# Fitting a minibinder to a MerR-type helix-turn-helix domain

The surface this binder covers is a short loop and the helix after it, lined with threonine, histidine, tyrosine and arginine, plus a neighbouring helical patch of aliphatic and basic side chains. It belongs to an HTH merR-type domain-containing protein. All structures and changes in binding here are computed, not measured.

Target sequence: MKIGELARRCGLTAHTLRYYERIGLLPYADRDAGQQRDYDASILVWIEFLHRLKTTGMPIRDMLRYAKLRGTGDATNGERRLLLETHRVAVAARIASLQDSLSVLDAKIAGYGEAEQGLSTHAPVIETESGRPLRARTARAR

Starting binder, 80 residues: SEEAAEEMYSNLMGFLNVIERFGMNREEQLEFFEETGEVFLEGVEELSESQREALREFLAALEAGASLEELRAIARRILQ

Structure prediction before any mutation:
Amino acid sequence: MKIGELARRCGLTAHTLRYYERIGLLPYADRDAGQQRDYDASILVWIEFLHRLKTTGMPIRDMLRYAKLRGTGDATNGERRLLLETHRVAVAARIASLQDSLSVLDAKIAGYGEAEQGLSTHAPVIETESGRPLRARTARAR
Amino acid sequence: SEEAAEEMYSNLMGFLNVIERFGMNREEQLEFFEETGEVFLEGVEELSESQREALREFLAALEAGASLEELRAIARRILQ
Repeated sequence: MKIGELARRCGLTAHTLRYYERIGLLPYADRDAGQQRDYDASILVWIEFLHRLKTTGMPIRDMLRYAKLRGTGDATNGERRLLLETHRVAVAARIASLQDSLSVLDAKIAGYGEAEQGLSTHAPVIETESGRPLRARTARAR
Repeated sequence: SEEAAEEMYSNLMGFLNVIERFGMNREEQLEFFEETGEVFLEGVEELSESQREALREFLAALEAGASLEELRAIARRILQ
């Protein structure tokens, strides 16, 4: 396919695709008899994979290194594997962090649900475990 | 030359388009420039003085944290 069709399918511009080639994110395309870039359909799979690396938080320097290693050929398979394994560890750590944050959100949401139920019923218990608001310190910050 | 100006413009717009597509913050933008900015040195000697001045302004604005809108406006001056 030509650069215009590829740009349309990827949601990119021809300027962006030429720049991807220039910085090494894409291999240089084969040229047809008219010296126009002619892309194999597999390039769509590659571009999608690059964008997945970005959305999972891979730094641009690692993406550029991965693309360079791929363009060198099969001799770099081990290095490419290690780079992706390192990225996987970072992604797993971010997932764990988000899960912790989600637990905090769940607790706060549950607390608001309890407060609403408390507002609709008479609370027989005196002040919460959080202290004695009446005897608690008044703000004497001045 | 016009060819050098058009090539430079294409490179600047491609750079900004990647920044926008990837949602790069300032630190990521500067890292991206460090990794790929050598492309901007190609053909500089073939630019007019006013075009080189626009390129210097672009790079200074990038370093200063200018918005993508501001950077695109500077890049368009390469073609003028």

The binder's first helix lies along target residues G11 to R22, while its second reaches target I23, I60, R61 and L64. Each round makes substitutions in the working design, meaning the best so far, and is compared with it. The substitutions come in pairs, so an outcome belongs to both.

## Along the binder's first helix

Round 1. With N11D and F22N in place, the target is predicted to be engaged worse than by the starting design. The variant has no reliable pose. Originally, binder N11 hydrogen-bonds to target R22, and binder F22 rests against target H51, K54, I60 and M63. A small amide would cover that largely greasy patch poorly, which may explain the loss. The starting design stays.

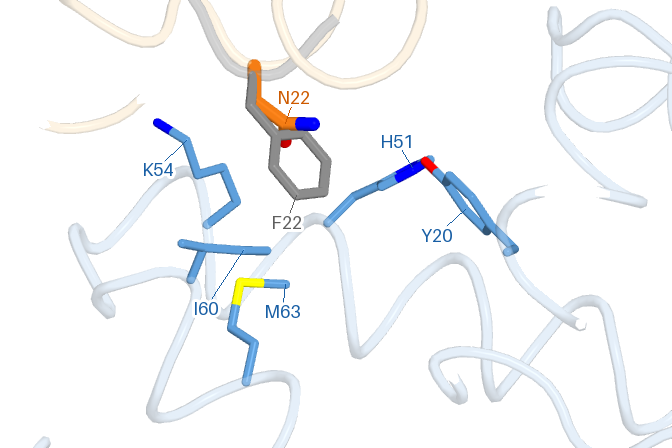
F22N, laid onto the earlier pose, near target Y20, H51, K54, I60 and M63, with the old side chain gray, the new one orange and target residues blue. These views use one predicted model apiece and draw its polar contacts as dashes; some don't hold up in repeat predictions, and the text doesn't count them.

Round 2. The predicted effect of N17E and T36H on binding is strongly favorable. Binder N17 hydrogen-bonds only to target T16, whereas the longer glutamate also reaches target T13 and the T16 backbone. A carboxylate suits such a spot, where hydroxyls and backbone NH groups gather at the start of a helix. On the second helix, binder H36 keeps threonine's packing against target I23 and L64 and adds a backbone hydrogen bond with target Y19. Binder Y9 and M13 also settle against target H15. Both substitutions enter the working design.

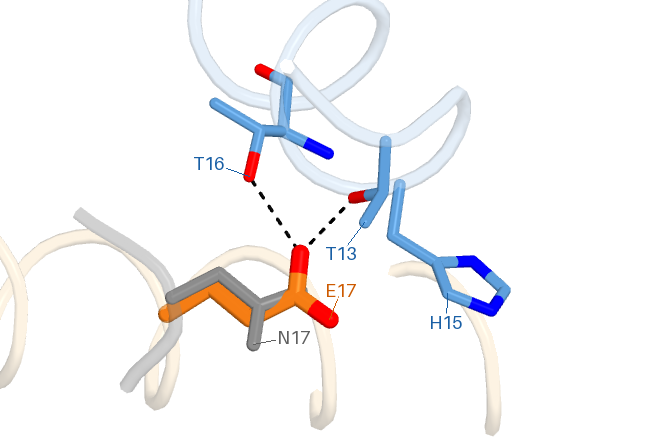
N17E beside target T13, H15 and T16.

Round 3. The binder is altered by S10D and N11I, and its modelled grip on the target tightens. Binder S10 hydrogen-bonds to target H15 and R18. Aspartate keeps the H15 bond and forms salt bridges with target R18 and R22, a natural match for neighbouring positive charges. Binder I11 gives up asparagine's hydrogen bond to target R22 but still lies against that side chain. Although binder H36 loses its bond with target Y19, the pair is carried forward.

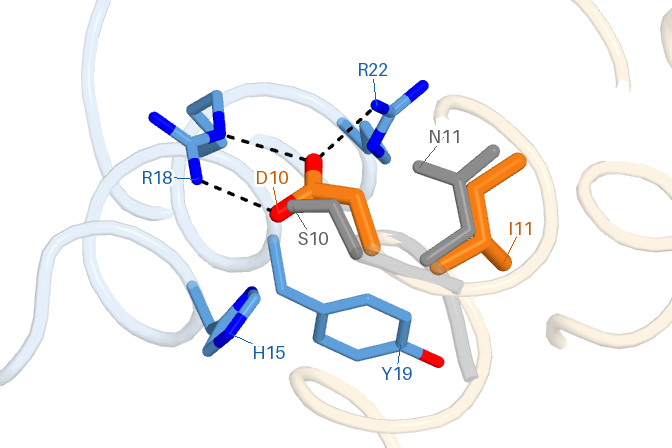
S10D and N11I with target H15, R18, Y19 and R22.

Round 4. A quick pass on F22Y and R52Q suggests they hurt predicted binding. Tyrosine touches target K54, I60 and M63 just as phenylalanine does, and binder position 52, on the third helix, has no lasting contact either way. Binder R21 does lose a backbone hydrogen bond with target K54. Perhaps the extra hydroxyl nudges this corner out of place, but the contacts don't settle it. Neither substitution is kept.

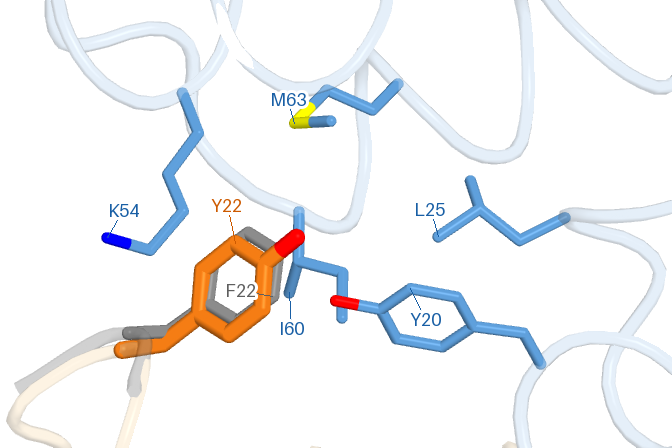
F22Y among target Y20, L25, K54, I60 and M63.

Round 5. With E7D and D10F in place, the target is engaged far worse in the model than by the working design. Binder E7 only grazes target R22, while D7 forms salt bridges with target R18 and R22. Binder F10 packs against target A14, H15 and R18 but cannot make aspartate's polar bonds, and binder F32 and H36 slip off target I23. Relocating the acid apparently does not compensate, so the pair is dropped.

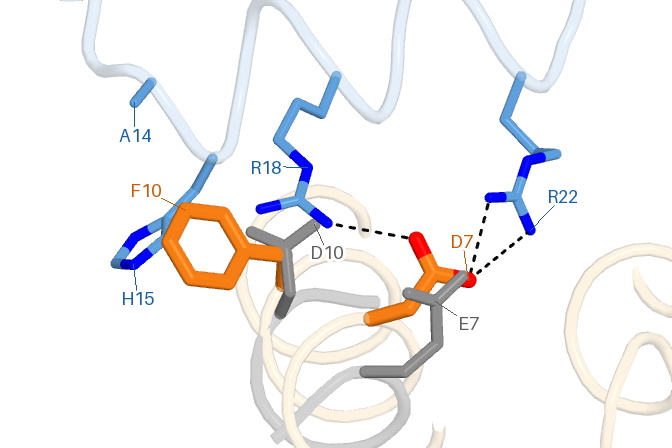
D10F and E7D near target A14, H15, R18 and R22.

Round 6. The computed effect of E17D and F22N is strongly detrimental. Binder D17 still hydrogen-bonds to target T13 and T16, but it lacks glutamate's packing on target T13 and H15 and its bond to the T16 backbone. Binder N22 only brushes target K54 and I60 and leaves M63. Both side chains look too short for their sites, and the working design stands.

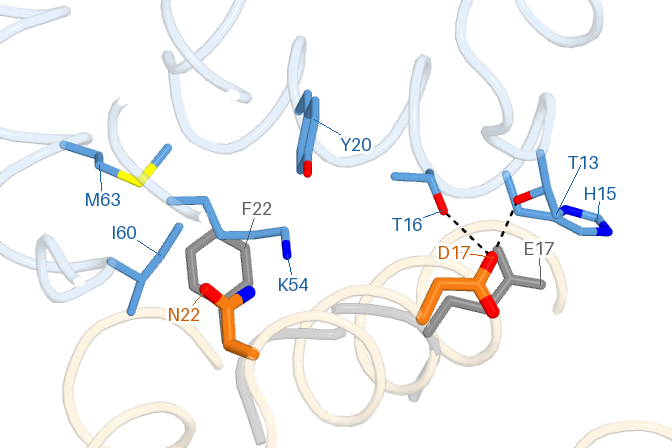
E17D and F22N with target T13, H15, T16, Y20, K54, I60 and M63.

Round 7. G14V and M24V alter the binder, and its predicted grip loosens sharply. No dependable pose emerges. Binder G14 sits just off target H15 and Y19, where a branched side chain may have no room. Binder M24, in the loop after the first helix, packs on target I60, which the shorter valine might not reach. Both are discarded.

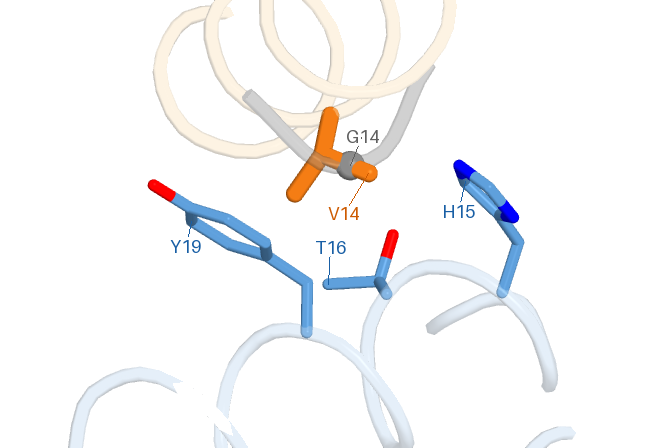
G14V facing target H15, T16 and Y19.

## The second helix and its neighbours on the first

Round 8. At a glance, E7K and E35R look neutral for predicted binding. Binder position 7 skims target R22, and position 35 skims target R61, both before and after. Reversing a charge beside an arginine sounds costly, but these rim positions are probably exposed enough for the side chains to turn toward water. The working design keeps its glutamates.

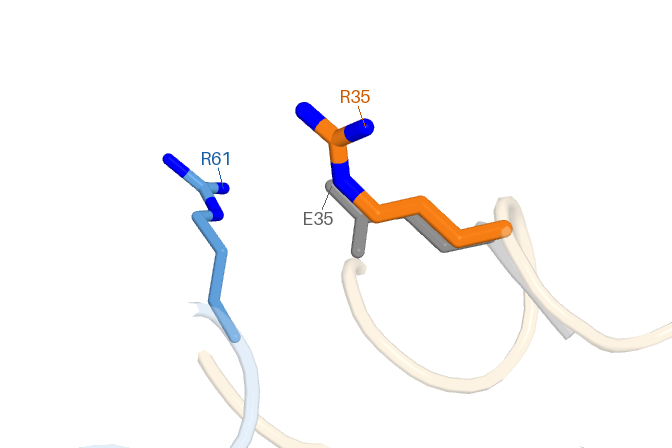
E35R next to target R61.

Round 9. With D10A and H36K in place, predicted engagement is much poorer than with the working design. The model cannot place the binder with confidence. Alanine cannot supply binder D10's bonds to target H15, R18 and R22. Lysine replaces a ring that packs on target I23 and L64 with a flexible, charged chain. Either could be responsible, and neither is kept.

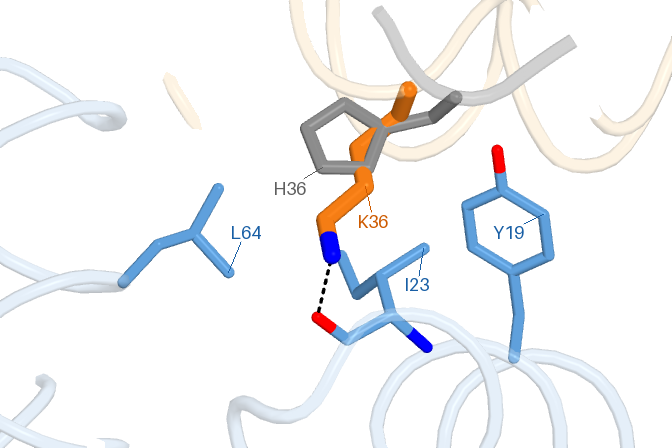
H36K near target Y19, I23 and L64.

Round 10. The effect of E17Q and V39W on modelled binding is about neutral. Binder Q17 retains the hydrogen bonds to target T13 and T16 and the packing on T13 and H15, losing the T16 backbone bond. Binder V39 hardly meets the target, whereas tryptophan packs on target R22 and hydrogen-bonds to its backbone. Length may matter more than charge at position 17, though tryptophan could be masking a loss. The working design is unchanged.

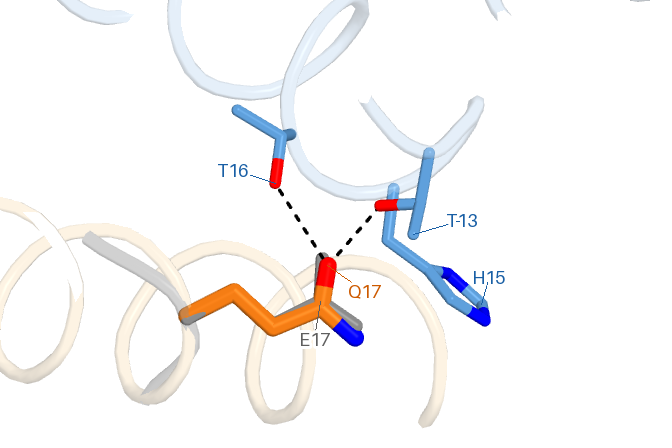
E17Q beside target T13, H15 and T16.

## The aromatic side chains and the target's tyrosines

Round 11. The binder receives F22N and E31K, and its computed hold becomes much weaker. There is no trustworthy pose. Binder F22's packing on target K54, I60 and M63 is again at stake, and binder E31, a marginal neighbour of target R61, now carries the same charge as that arginine. F22N has fared badly with different partners, making it the likelier cause. The pair is set aside.

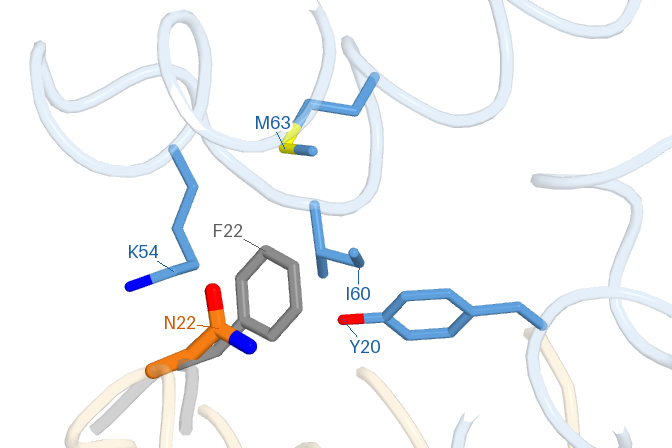
F22N near target Y20, K54, I60 and M63.

Round 12. A quick look at F15L and R21F points to much weaker predicted binding. The variant finds no convincing pose. Binder F15 packs on target Y19, and leucine lacks its flat aromatic face. Binder R21 lies along target L12 and K54, with a backbone hydrogen bond to K54. Phenylalanine removes the like charge near that lysine, but a rigid ring may fit poorly where a flexible chain lay. Neither goes forward.

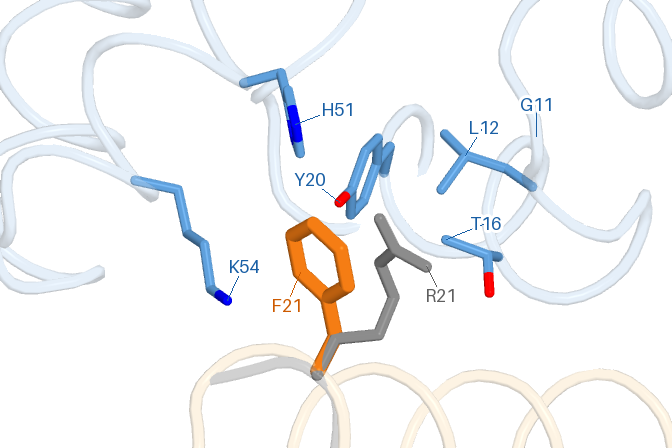
R21F among target G11, L12, T16, Y20, H51 and K54.

Round 13. With I11W and F15W in place, the target is predicted to be held far less well. Again the pose is uncertain. The working design has binder I11 against target R22 and binder F15 against target Y19, a helical turn apart. Two indoles so close together could crowd the interface, and the pair is dropped.

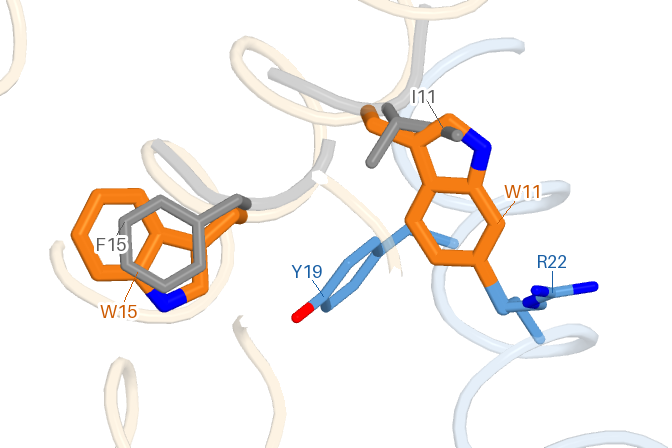
I11W and F15W facing target Y19 and R22.

## Around the target's arginines and histidine

Round 14. The predicted effect of I11D and H36T is a large loss of binding. Binder D11 adds a salt bridge to isoleucine's packing on target R22, but binder D10 loses its own bridge to R22 and its packing on target R18. The adjacent acids may be competing. Binder T36 hydrogen-bonds to target Y19 and still touches I23, but lets go of L64. The working design keeps I11 and H36.

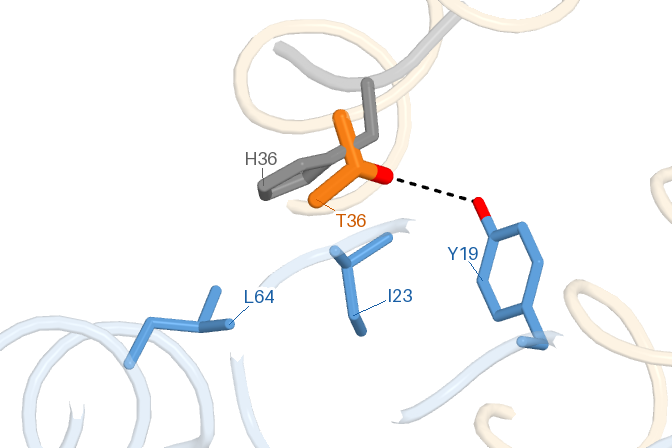
H36T with target Y19, I23 and L64.

Round 15. The binder is altered by E7Y and M13N, and its modelled grip slackens greatly. Binder Y7, like glutamate, scarcely reaches target R22. Binder N13 still touches target H15, as methionine does, although binder E17 stops packing there. These small shifts don't account for so large a drop, though asparagine's poor helix propensity could contribute. Neither is retained.

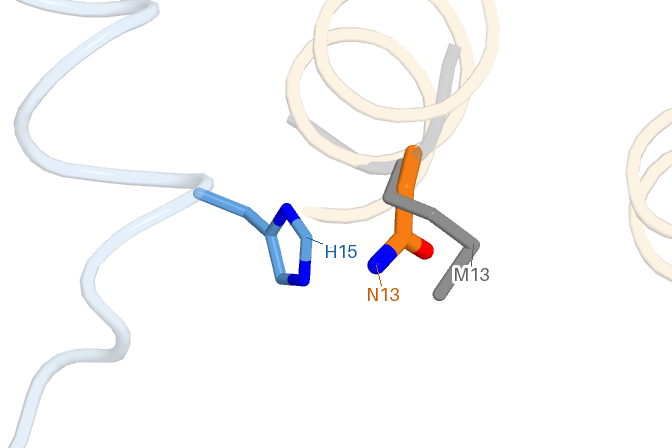
M13N beside target H15.

## Beside and within the contact face

Round 16. A quick pass on G37K and R77K indicates that they help predicted binding. Neither position, on the binder's second and fourth helices respectively, makes lasting contact with the target before or after. The only contact gained is binder V39 against target R22. Replacing a glycine may steady the second helix, but that is an inference. Both substitutions join the working design.

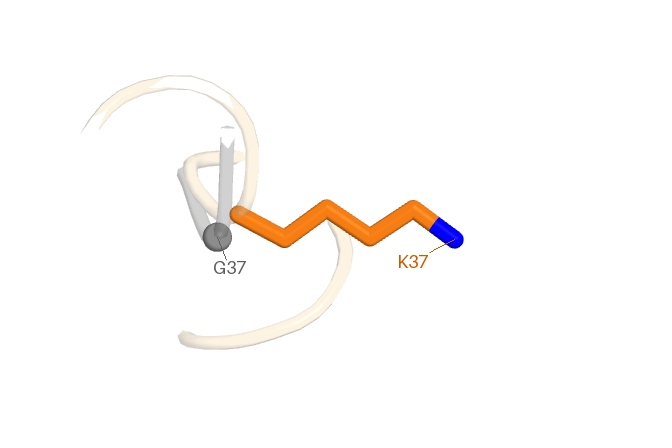
G37K, with no target residue close enough to be drawn.

Round 17. With D10N and F22V in place, computed engagement falls far below that of the working design. No reliable pose remains. Asparagine has roughly the shape of binder D10 but no charge to pair with target R18 and R22. Valine is hydrophobic, yet probably too small to span target Y20, K54, I60 and M63 as binder F22 now does. Both are discarded.

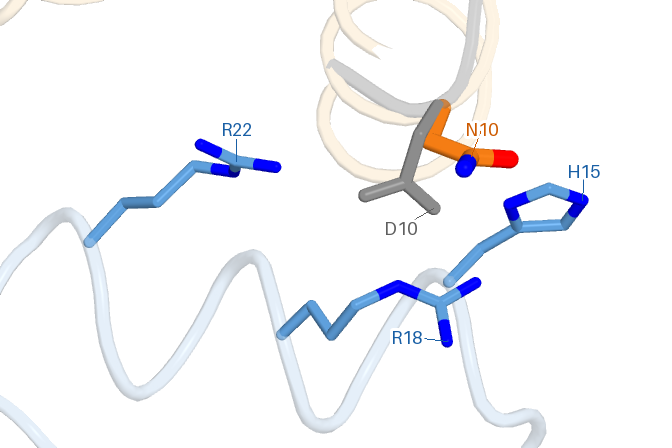
D10N, laid onto the earlier pose, near target H15, R18 and R22.

Round 18. The effect of I11V and V18M on predicted binding is strongly unfavorable. Binder V11 still packs on target R22. Binder V18 nestles against target Y19 and Y20, whereas methionine keeps Y19 but trades Y20 for I60. Binder E17 and R21 also lose backbone hydrogen bonds with target T16 and K54, respectively, suggesting that the longer side chain shifts the helix. The working design stands.

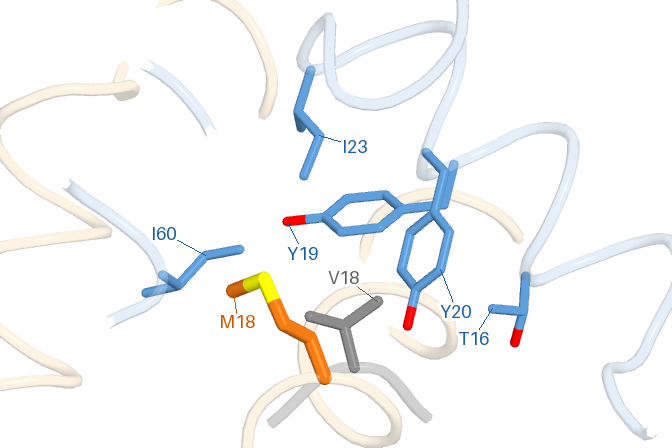
V18M among target T16, Y19, Y20, I23 and I60.

Round 19. I11W and M13E alter the binder, and its predicted grip is much looser. Binder W11 packs on target Y19, leaving the R22 contact that isoleucine makes. Binder E13 stays against target H15, but binder E17 loses its packing there, as it does with M13N. Methionine may help organize that spot. This pair is dropped too.

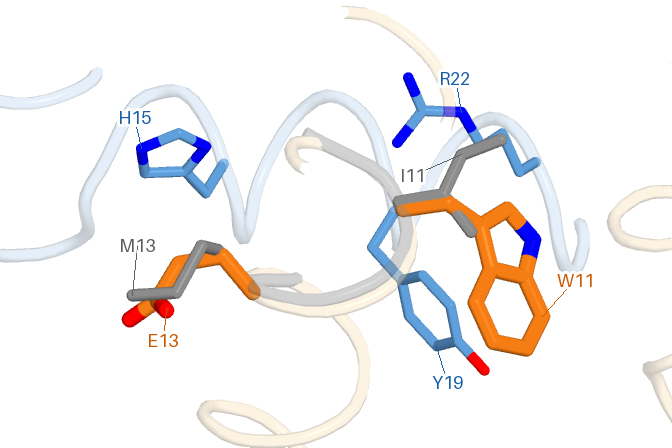
I11W and M13E with target H15, Y19 and R22.

## What the target asks of a binder

The best design overall comes from round 16 and carries S10D, N11I, N17E, T36H, G37K and R77K. It has a confidently modelled interface and is predicted to bind far better than the start.

Final sequence: SEEAAEEMYDILMGFLEVIERFGMNREEQLEFFEEHKEVFLEGVEELSESQREALREFLAALEAGASLEELRAIARKILQ

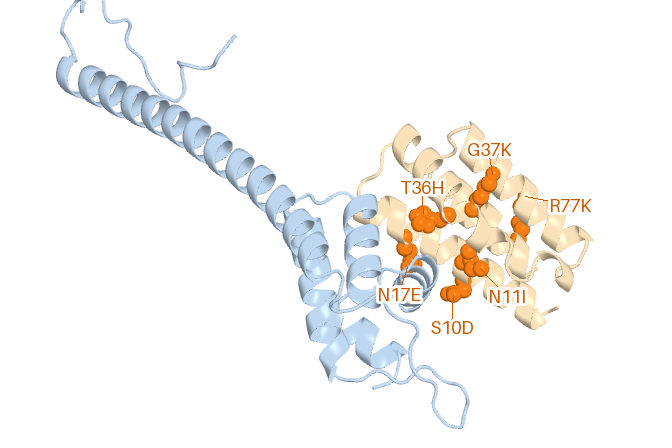
The whole final complex, with the target pale blue, the binder pale orange and the side chains that differ from the start as orange spheres.

On the polar side, the predictions favor aspartate at binder position 10, facing target H15, R18 and R22, with isoleucine at 11 against R22. Position 17 suits glutamate, or possibly glutamine, long enough to bond with target T13 and T16 while touching H15. Binder Y9 and M13 also flank that histidine.

On the nonpolar side, they favor keeping binder F15 on target Y19, a compact V18 against target Y19 and Y20, and F22 across target Y20, K54, I60 and M63. Binder R21 lies along target L12 and K54, M24 and F32 cover target I60, and H36 rests on target I23. Binder E31 and E35 pair with target R61 in the final model, though positions 7 and 35 appear tolerant of charge reversal.

With the caveat that no substitution is tested alone, the predictions argue against shrinking binder F22 or adding a hydroxyl to it, removing the charge at 10, placing a second acid at 11, replacing M13 with a polar residue, or adding bulk at 11, 14, 15 and 18.